Scientist: Let's start with the glutamate on the exposed loop of this acyl carrier protein, a target from Gammaproteobacteria. What faces it in the antibody we begin with?

Colleague: An arginine from the heavy chain's third loop, CDR-H3. Here are the sequences, numbered straight along each chain.

Target: MNSYEQSYQQTLQQLKEKLIELFELEEAELVADARLYQDLDIDSIDTVDLMVELKKHIGKDLSPKLFKDARTIDDVVKIIVEI
Starting antibody: VH: QVQLVQSGAEVKKPGSSVKVSCKASGGKFNVKDISWVRQAPGQGLEWMGGITPSDGTANYAQKFQGRVTITADESTSTAYMELSSLRSEDTAVYYCARLIFRDRKSSPSPIFALTIWGQGTTVTVSS VL: QSALTQPASVSASPGQSITISCTGTSSNNGDYGGVSWYQQHPGKAPKLLIFDVKKRSSGVSHRFSGSKSGNTASLTISGLQAEDEADYYCSSRASPGALVFGTGTKVTVL

Folding the sequences together gives this model.
């Protein structure tokens, strides 16, 4: 597994842990192509809360506006990895 | 992540009772969300009962009404299923499984599924 | 409450696609929630494959897909492989507090 893929998987796991903690979601639901609103019931306000909490554990600037066009878990992870 | 570990196999006489335990570990979730499913040898899955997600009351399949009791001990993260007045046809593997139930604002239909299963407990009822 | 109806068995050769039907009666036609599908290998506990009619559970191959039309839900296994030989059960919410399983389908890989 290359460096990008390792970073992707680590970020995905961190995101999944916060999704479970903050929104009481189940691991079974947390697939890469899951849509934040349509599948997980996460709206734009929820996304802000998520990024604030993730910032505490990820050493990157997770300004919520970077995620305004994110639609899936995969979208979020890719944005974080590329910062 | 979350695991469900069930108590060991049991051999019982007709007319007796059995109580199977199901311990949750490796995460946080409400042990009242545990449903019970059995499978007789060579047969299909049969739902026995569980907690009603909307009001927290126990529901039992009509076939088991009056003979099954489902309880939970949150202090030990353990759910229990007790089946009384055992008969030979109660010989089966008994599973616990975590039920998820989640209302959604994006859909009128809730998420509803058995996501995590215990390893099963074999109960043999013989005369 | 009646079990959901599934074919008793389905068989196909490796690489083929199969479809397993799951048909409700009027009393358990899935009005209270989506359909889920479970895979069970011999001697093992069931494993969730599909929930909410068509959503794959985490870690489940894209070869598994679900659909529903009227009172009939379907599980499709494409590119059939030897490890897909197992029993398959559908399930739905029969009422607010009750769950029902299908009769089960044995899949044999020829």
């Amino acid at each position: 597994m290359n460096s990008y893929e390792q970073s992707y998987q680590q970020t995905l796991q961190q995101l999944k842990e916060k999704l479970i903690e903050l929104f009481e979601l189940e691991e079974a639901e947390l697939v890469a192509d899951a849509r934040l609103y349509q599948d997980l019931d996460i709206d734009s306000i929820d996304t802000v809360d998520l990024m604030v909490e993730l910032k505490k554990h990820i050493g990157k600037d997770l300004s919520p506006k970077l995620f305004k066009d994110a639609r899936t878990i995969d979208d979020v992870v890719k944005i974080i990895v590329e910062i | 992540q979350v695991q469900l570990v069930q108590s060991g196999a049991e051999v019982k006489k007709p007319g007796s009772s059995v109580k199977v335990s199901c311990k949750a570990s490796g995460g946080k979730f409400n042990v009242k969300d545990i449903s019970w499913v059995r499978q007789a040898p060579g047969q299909g899955l049969e739902w026995m009962g569980g907690i009603t997600p909307s009001d927290g009351t126990a529901n039992y399949a009509q076939k088991f009404q009056g003979r099954v009791t489902i309880t939970a001990d949150e202090s030990t993260s353990t759910a229990y299923m007790e089946l009384s007045s055992l008969r030979s046809e109660d010989t089966a593997v008994y599973y616990c499984a975590r039920l998820i139930f989640r209302d959604r604002k994006s859909s009128p239909s809730p998420i509803f599924a058995l996501t995590i299963w215990g390893q099963g407990t074999t109960v043999t009822v013989s005369s | 409450q009646s079990a959901l109806t599934q074919p008793a068995s389905v068989s196909a050769s490796p690489g083929q696609s199969i479809t397993i039907s799951c048909t409700g009666t009027s009393s358990n036609n899935g009005d209270y929630g989506g359909v889920s599908w479970y895979q069970q290998h011999p001697g093992k506990a069931p494993k969730l494959l599909i929930f909410d009619v068509k959503k794959r559970s985490s870690g489940v191959s894209h070869r598994f897909s679900g659909s529903k039309s009227g009172n009939t839900a379907s599980l499709t296994i494409s590119g059939l492989q030897a490890e897909d030989e197992a029993d398959y059960y559908c399930s739905s919410r029969a009422s607010p507090g009750a769950l029902v399983f299908g009769t089960g389908t044995k899949v044999t890989v020829l």

Colleague: That glutamate is Glu26, and H:Arg98 both rests against it and forms a salt bridge with it. Bear in mind that every structure and binding effect we discuss is computed, and none has been measured.

Scientist: Then evaluate the first round: aspartate in place of H:Ser106 and glutamine in place of H:Thr115, both in CDR-H3. Better binder, worse, or equivalent?

Colleague: A far worse binder, by prediction, so the baseline stays. H:Ser106 uses its side chain to hydrogen-bond the backbone of the target's Tyr37 and Gln38, while its own backbone bonds Asp41. H:Thr115 sits against Ala28. The model can't place the mutant reliably, so its new contacts are unknown. One plausible problem is that aspartate brings negative charge close to Asp41.

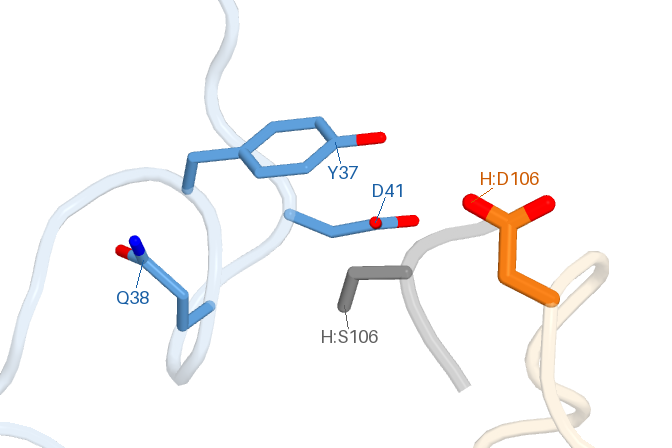
Close-up of aspartate in place of H:Ser106, laid onto the earlier design's pose, with target residues Tyr37, Gln38 and Asp41; the old side chain is gray, the new one orange and the target blue. Each close-up shows one of several predicted models, with close polar atoms joined by dashes; the text counts only contacts that most of the models share.

Scientist: What would you expect from asparagine in place of H:Lys105, leucine in place of H:Ser106 and, in CDR-L2, leucine in place of L:Ser58?

Colleague: Expect much weaker binding; the baseline holds. H:Lys105 forms salt bridges with Asp43 and Asp46 and lies against Asp41, which its backbone also bonds. L:Ser58 pairs backbone to backbone with Ala28. Again there is no trustworthy pose for the mutant. Leucine can't replace the hydrogen bonds of the H:Ser106 side chain, which may be part of the loss, but the three mutations can't be separated.

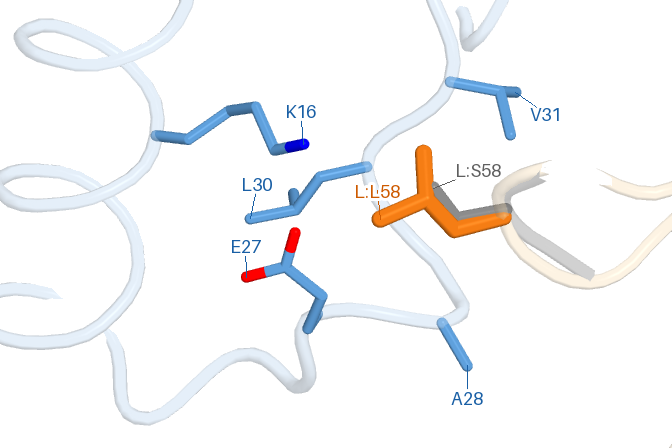
Close-up of leucine in place of L:Ser58, laid onto the earlier design's pose, with target residues Lys16, Glu27, Ala28, Leu30 and Val31.

Scientist: Does binding rise with arginine in place of H:Ile111 in CDR-H3, tyrosine in place of the framework residue L:Phe51, and histidine in place of L:Lys55 in CDR-L2?

Colleague: No, it's predicted to fall a long way, and the baseline is unchanged. H:Ile111 only grazes Glu29, L:Phe51 lies against that same glutamate, and L:Lys55 forms a salt bridge with Asp39. The mutant's pose is unreliable. Histidine is mostly uncharged at neutral pH, so a weakened pairing with Asp39 is one possible cause among the three changes.

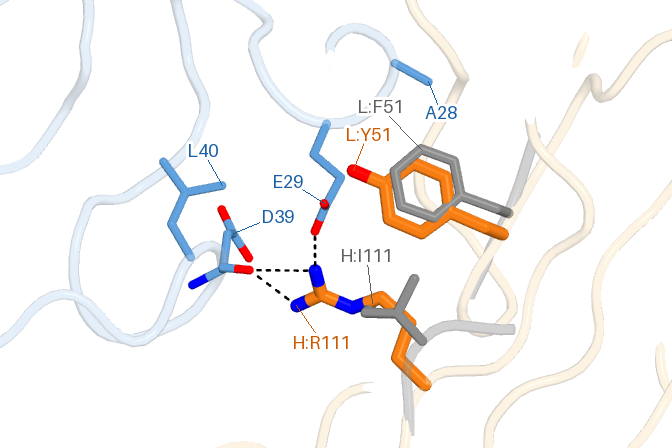
Close-up of arginine in place of H:Ile111 and tyrosine in place of L:Phe51, with target residues Ala28, Glu29, Asp39 and Leu40.

Scientist: Would tyrosine in place of H:Phe101, also in CDR-H3, hurt how the antibody sticks to the target?

Colleague: No, the prediction is likely no real effect, and the baseline isn't replaced. Neither side chain keeps a lasting contact with the target, so an added hydroxyl there probably has little to act on.

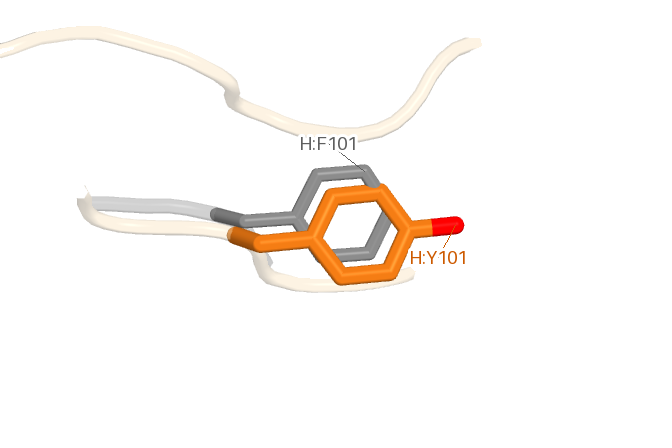
Close-up of tyrosine in place of H:Phe101, with no target residue close enough to be drawn.

Scientist: Evaluate isoleucine in place of H:Arg102 together with valine in place of H:Ser106.

Colleague: Far worse, as modelled, so we keep the baseline. H:Arg102 lies on Leu25 and forms a salt bridge with Glu29; H:Ser106 has the Tyr37, Gln38 and Asp41 bonds we covered. The mutant has no dependable pose. Isoleucine carries no charge to pair with Glu29, a likely cost, though this round can't divide the blame.

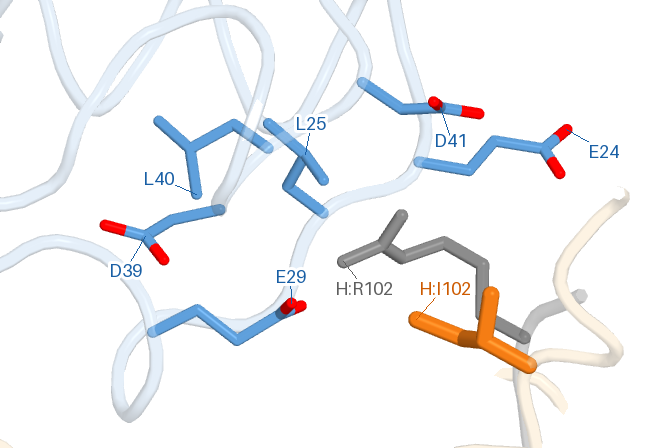
Close-up of isoleucine in place of H:Arg102, laid onto the earlier design's pose, with target residues Glu24, Leu25, Glu29, Asp39, Leu40 and Asp41.

Scientist: What if leucine replaces H:Ile100, threonine replaces H:Ser109 and arginine replaces L:Lys55?

Colleague: Expect stronger binding, probably; this trio becomes the baseline. H:Leu100 still rests on Glu26, as isoleucine did, and position 109 has no steady contact either way. The visible change is at L:55: lysine's salt bridge with Asp39 gives way to arginine lying on Asp39, its side chain bonding the backbone of Glu29 and Asp39. Arginine's extra hydrogen-bonding capacity may help, but the gain belongs to the set.

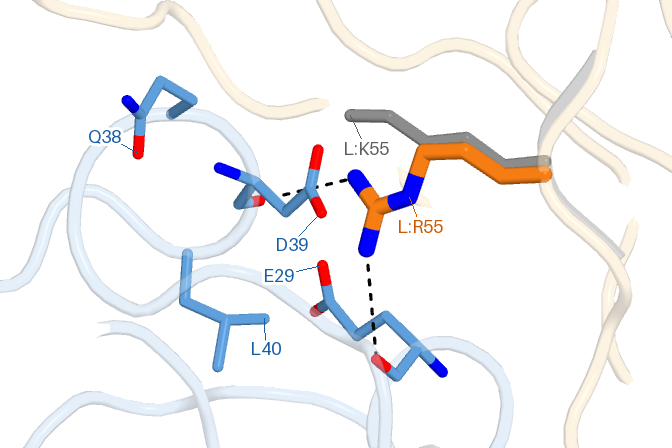
Close-up of arginine in place of L:Lys55, with target residues Glu29, Gln38, Asp39 and Leu40.

Scientist: Now H:Arg102 by itself. Does binding rise with leucine there?

Colleague: No, it falls sharply in the predictions, and the baseline stands. With only one mutation, the loss can be pinned on this position. The arginine's salt bridge with Glu29 is something uncharged leucine cannot make, which fits the drop, although the mutant's own pose is too uncertain to read.

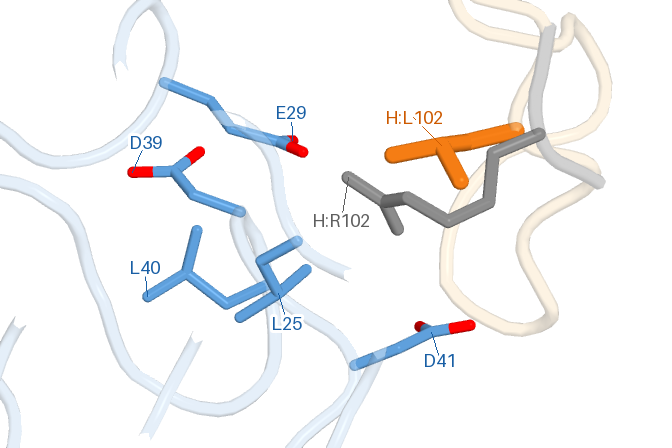
Close-up of leucine in place of H:Arg102, laid onto the earlier design's pose, with target residues Leu25, Glu29, Asp39, Leu40 and Asp41.

Scientist: Would valine in place of H:Thr115 hurt?

Colleague: No, it should actually help, according to the model, and valine joins the baseline. Threonine hydrogen-bonds Glu26 and touches both Glu26 and Ala28. Valine gives up the bond but keeps both contacts. A similar-sized, less polar side chain may simply suit Ala28 better.

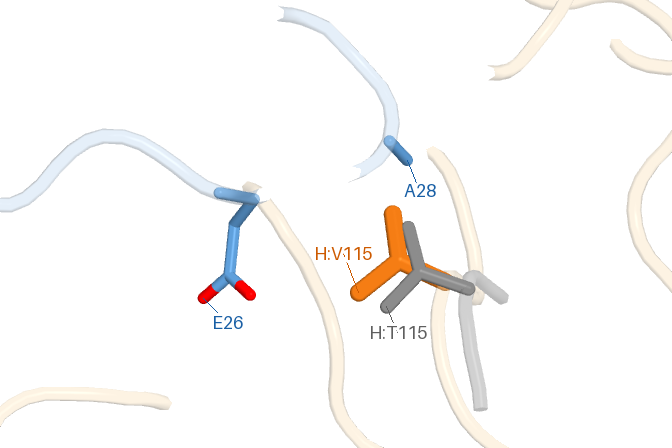
Close-up of valine in place of H:Thr115, with target residues Glu26 and Ala28.

Scientist: Next, aspartate in place of H:Lys32 in CDR-H1. Better, worse or equivalent?

Colleague: A worse binder, by prediction, so the lysine stays in the baseline. Its side chain bonds the backbone of Glu24 and forms a salt bridge with Glu26. Aspartate holds no steady contact, and its negative charge is probably unwelcome beside those glutamates.

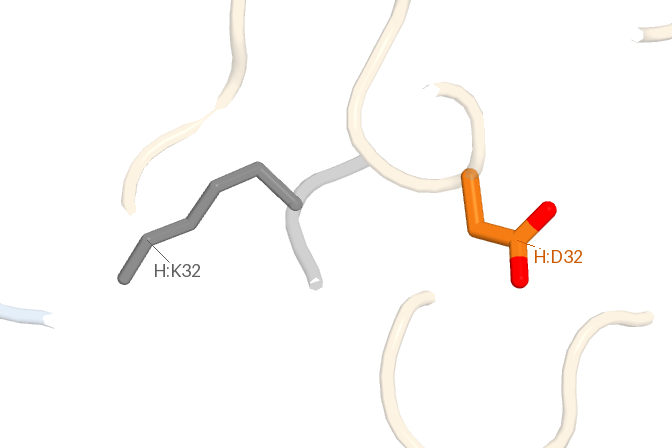
Close-up of aspartate in place of H:Lys32, with the old binder laid onto the new pose and no target residue close enough to be drawn.

Scientist: And its neighbour: what would you expect from isoleucine in place of H:Val31?

Colleague: Stronger binding, probably, so isoleucine enters the baseline. The contacts don't explain it, since neither side chain touches the target steadily.

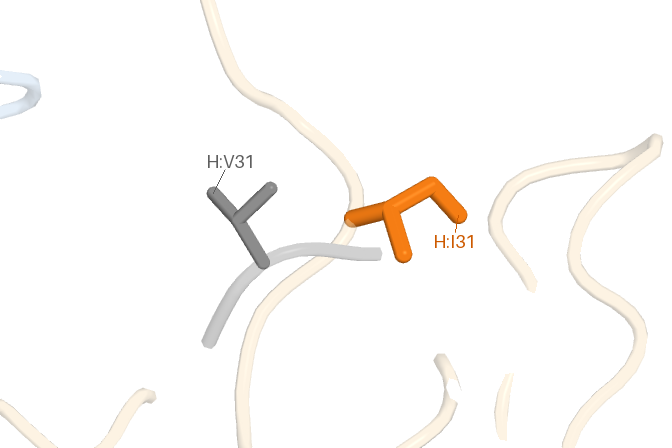
Close-up of isoleucine in place of H:Val31, with the old binder laid onto the new pose and no target residue close enough to be drawn.

Scientist: Back in CDR-H3, does binding rise with methionine in place of H:Arg98, tyrosine in place of H:Leu100 and leucine in place of H:Arg104?

Colleague: No, a large fall is predicted, and the baseline survives. Tyrosine even gains hydrogen bonds, to the backbone of Glu26 and to Glu29, while still covering both residues. H:Arg102 picks up a salt bridge with Asp41. Against that, methionine loses every steady contact at 98, and H:Ser106 comes off Tyr37. The missing charge opposite Glu26 is a reasonable suspect, but three mutations came together.

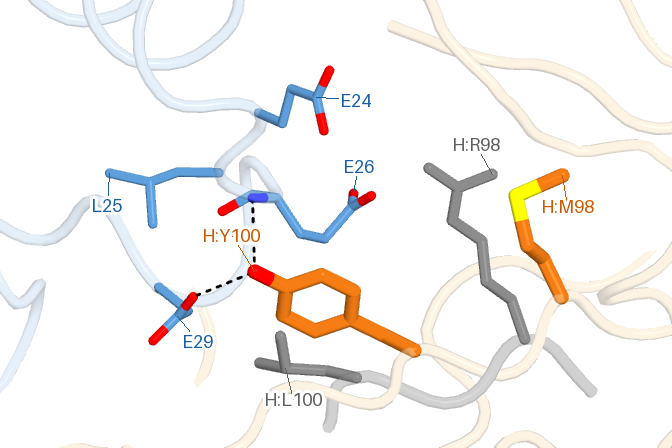
Close-up of methionine in place of H:Arg98 and tyrosine in place of H:Leu100, with target residues Glu24, Leu25, Glu26 and Glu29.

Scientist: Would aspartate in place of H:Arg98, plus phenylalanine in place of L:Arg55, hurt?

Colleague: Yes, it's predicted to hurt badly, and neither mutation is kept. The aspartate sits close to Glu26, so like charges probably repel where a salt bridge used to be. Phenylalanine covers Val31, Asp33 and Asp39 but gives up arginine's salt bridge with Asp39 and its backbone bonds. L:Ser58 also loses its pairing with Ala28. The two effects remain entangled.

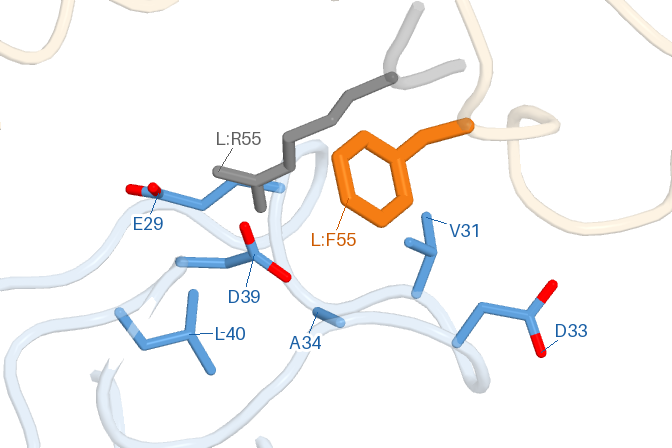
Close-up of phenylalanine in place of L:Arg55, with target residues Glu29, Val31, Asp33, Ala34, Asp39 and Leu40.

Scientist: Evaluate phenylalanine in place of H:Val115, on its own.

Colleague: A far worse binder, in the model's view; valine remains in the baseline. Phenylalanine still touches Glu26 and Ala28, so the contact list alone doesn't account for the drop. Its greater bulk may disturb the surroundings: H:Ser106, for one, swaps its bond to the Gln38 backbone for one to Asp41.

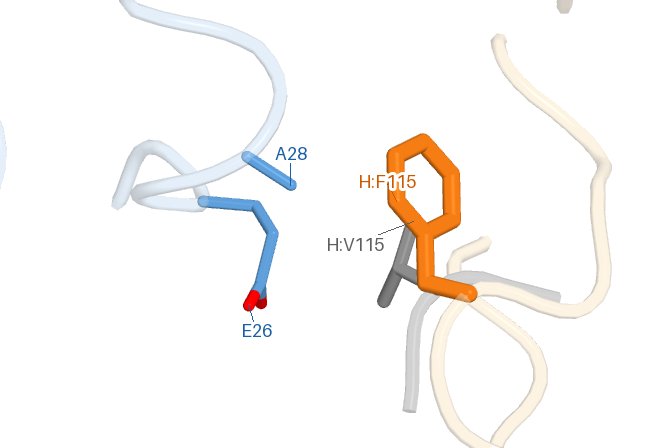
Close-up of phenylalanine in place of H:Val115, with target residues Glu26 and Ala28.

Scientist: What would you expect from lysine in place of L:Arg56 and arginine in place of L:Ser58, both in CDR-L2?

Colleague: Much weaker binding, likely, with no change to the baseline. Position 56 only skims the target before and after. At 58, arginine keeps the backbone pairing with Ala28 and gains a salt bridge with Glu27, yet it also lies near Lys16. That repulsion between positive charges may contribute, though the pair isn't resolved.

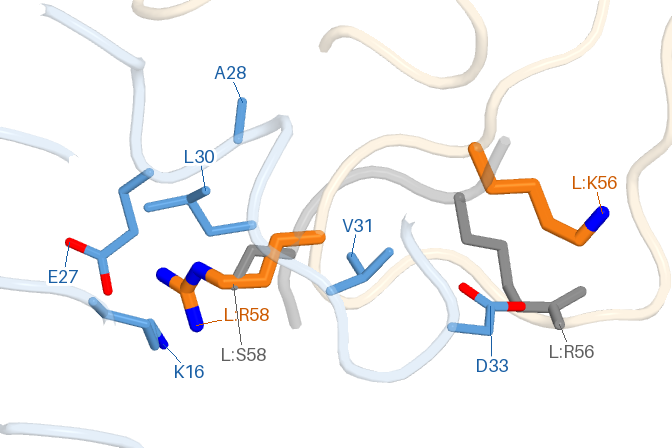
Close-up of lysine in place of L:Arg56 and arginine in place of L:Ser58, with target residues Lys16, Glu27, Ala28, Leu30, Val31 and Asp33.

Scientist: Does binding rise with isoleucine in place of H:Asp103 and glycine in place of H:Pro108?

Colleague: Yes, it's predicted to rise, and both go into the baseline. Position 103 barely meets Asp41 either way, and 108 doesn't touch the target steadily. Elsewhere, H:Lys28 and H:Phe29 now rest on Glu21, and H:Arg102 gains a salt bridge with Asp41, while H:Ser106 and L:Arg55 each lose a backbone bond. Removing an acid near Asp41 may help, but the two mutations share the credit.

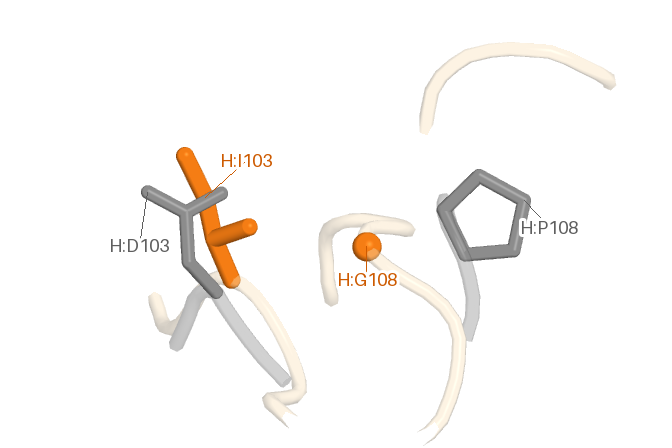
Close-up of isoleucine in place of H:Asp103 and glycine in place of H:Pro108, with no target residue close enough to be drawn.

Scientist: So which design comes out best overall?

Colleague: The one from that round, with seven mutations accumulated and predicted binding far better than the start's.

Best design: VH: QVQLVQSGAEVKKPGSSVKVSCKASGGKFNIKDISWVRQAPGQGLEWMGGITPSDGTANYAQKFQGRVTITADESTSTAYMELSSLRSEDTAVYYCARLLFRIRKSSGTPIFALVIWGQGTTVTVSS VL: QSALTQPASVSASPGQSITISCTGTSSNNGDYGGVSWYQQHPGKAPKLLIFDVKRRSSGVSHRFSGSKSGNTASLTISGLQAEDEADYYCSSRASPGALVFGTGTKVTVL

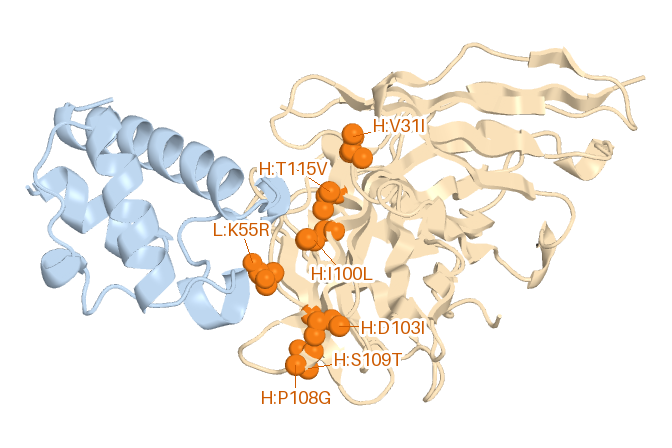
The whole final complex, with the target pale blue, the binder pale orange and the side chains that differ from the start as orange spheres.

Scientist: What does this target want from a binder, then?

Colleague: Above all, the predictions favor positive charge facing its acidic surface. H:Arg102 has the clearest support, since leucine alone there costs a great deal. H:Lys32 matters too: aspartate alone weakens binding. Arginine at H:98, opposite Glu26, and at L:55, opposite Asp39, fits the same pattern, as does H:Lys105, but those positions were only changed alongside others.

Scientist: And where charge isn't the point?

Colleague: H:115 favors a small, nonpolar side chain against Ala28: valine beats threonine, and phenylalanine is far worse. Keeping serine at H:106 and L:58 looks prudent, as every round replacing either fares badly, always in company. Leucine at H:100 and phenylalanine at L:51 are sensible to keep, on similarly shared evidence. Isoleucine at H:31 helps for reasons the contacts don't show.

Scientist: What should a designer avoid?

Colleague: Acids facing the glutamates and aspartates, uncharged replacements for the arginine at H:102, and bulk at H:115. Don't count contacts alone, either: some mutants gain hydrogen bonds or salt bridges and are still predicted to bind far worse.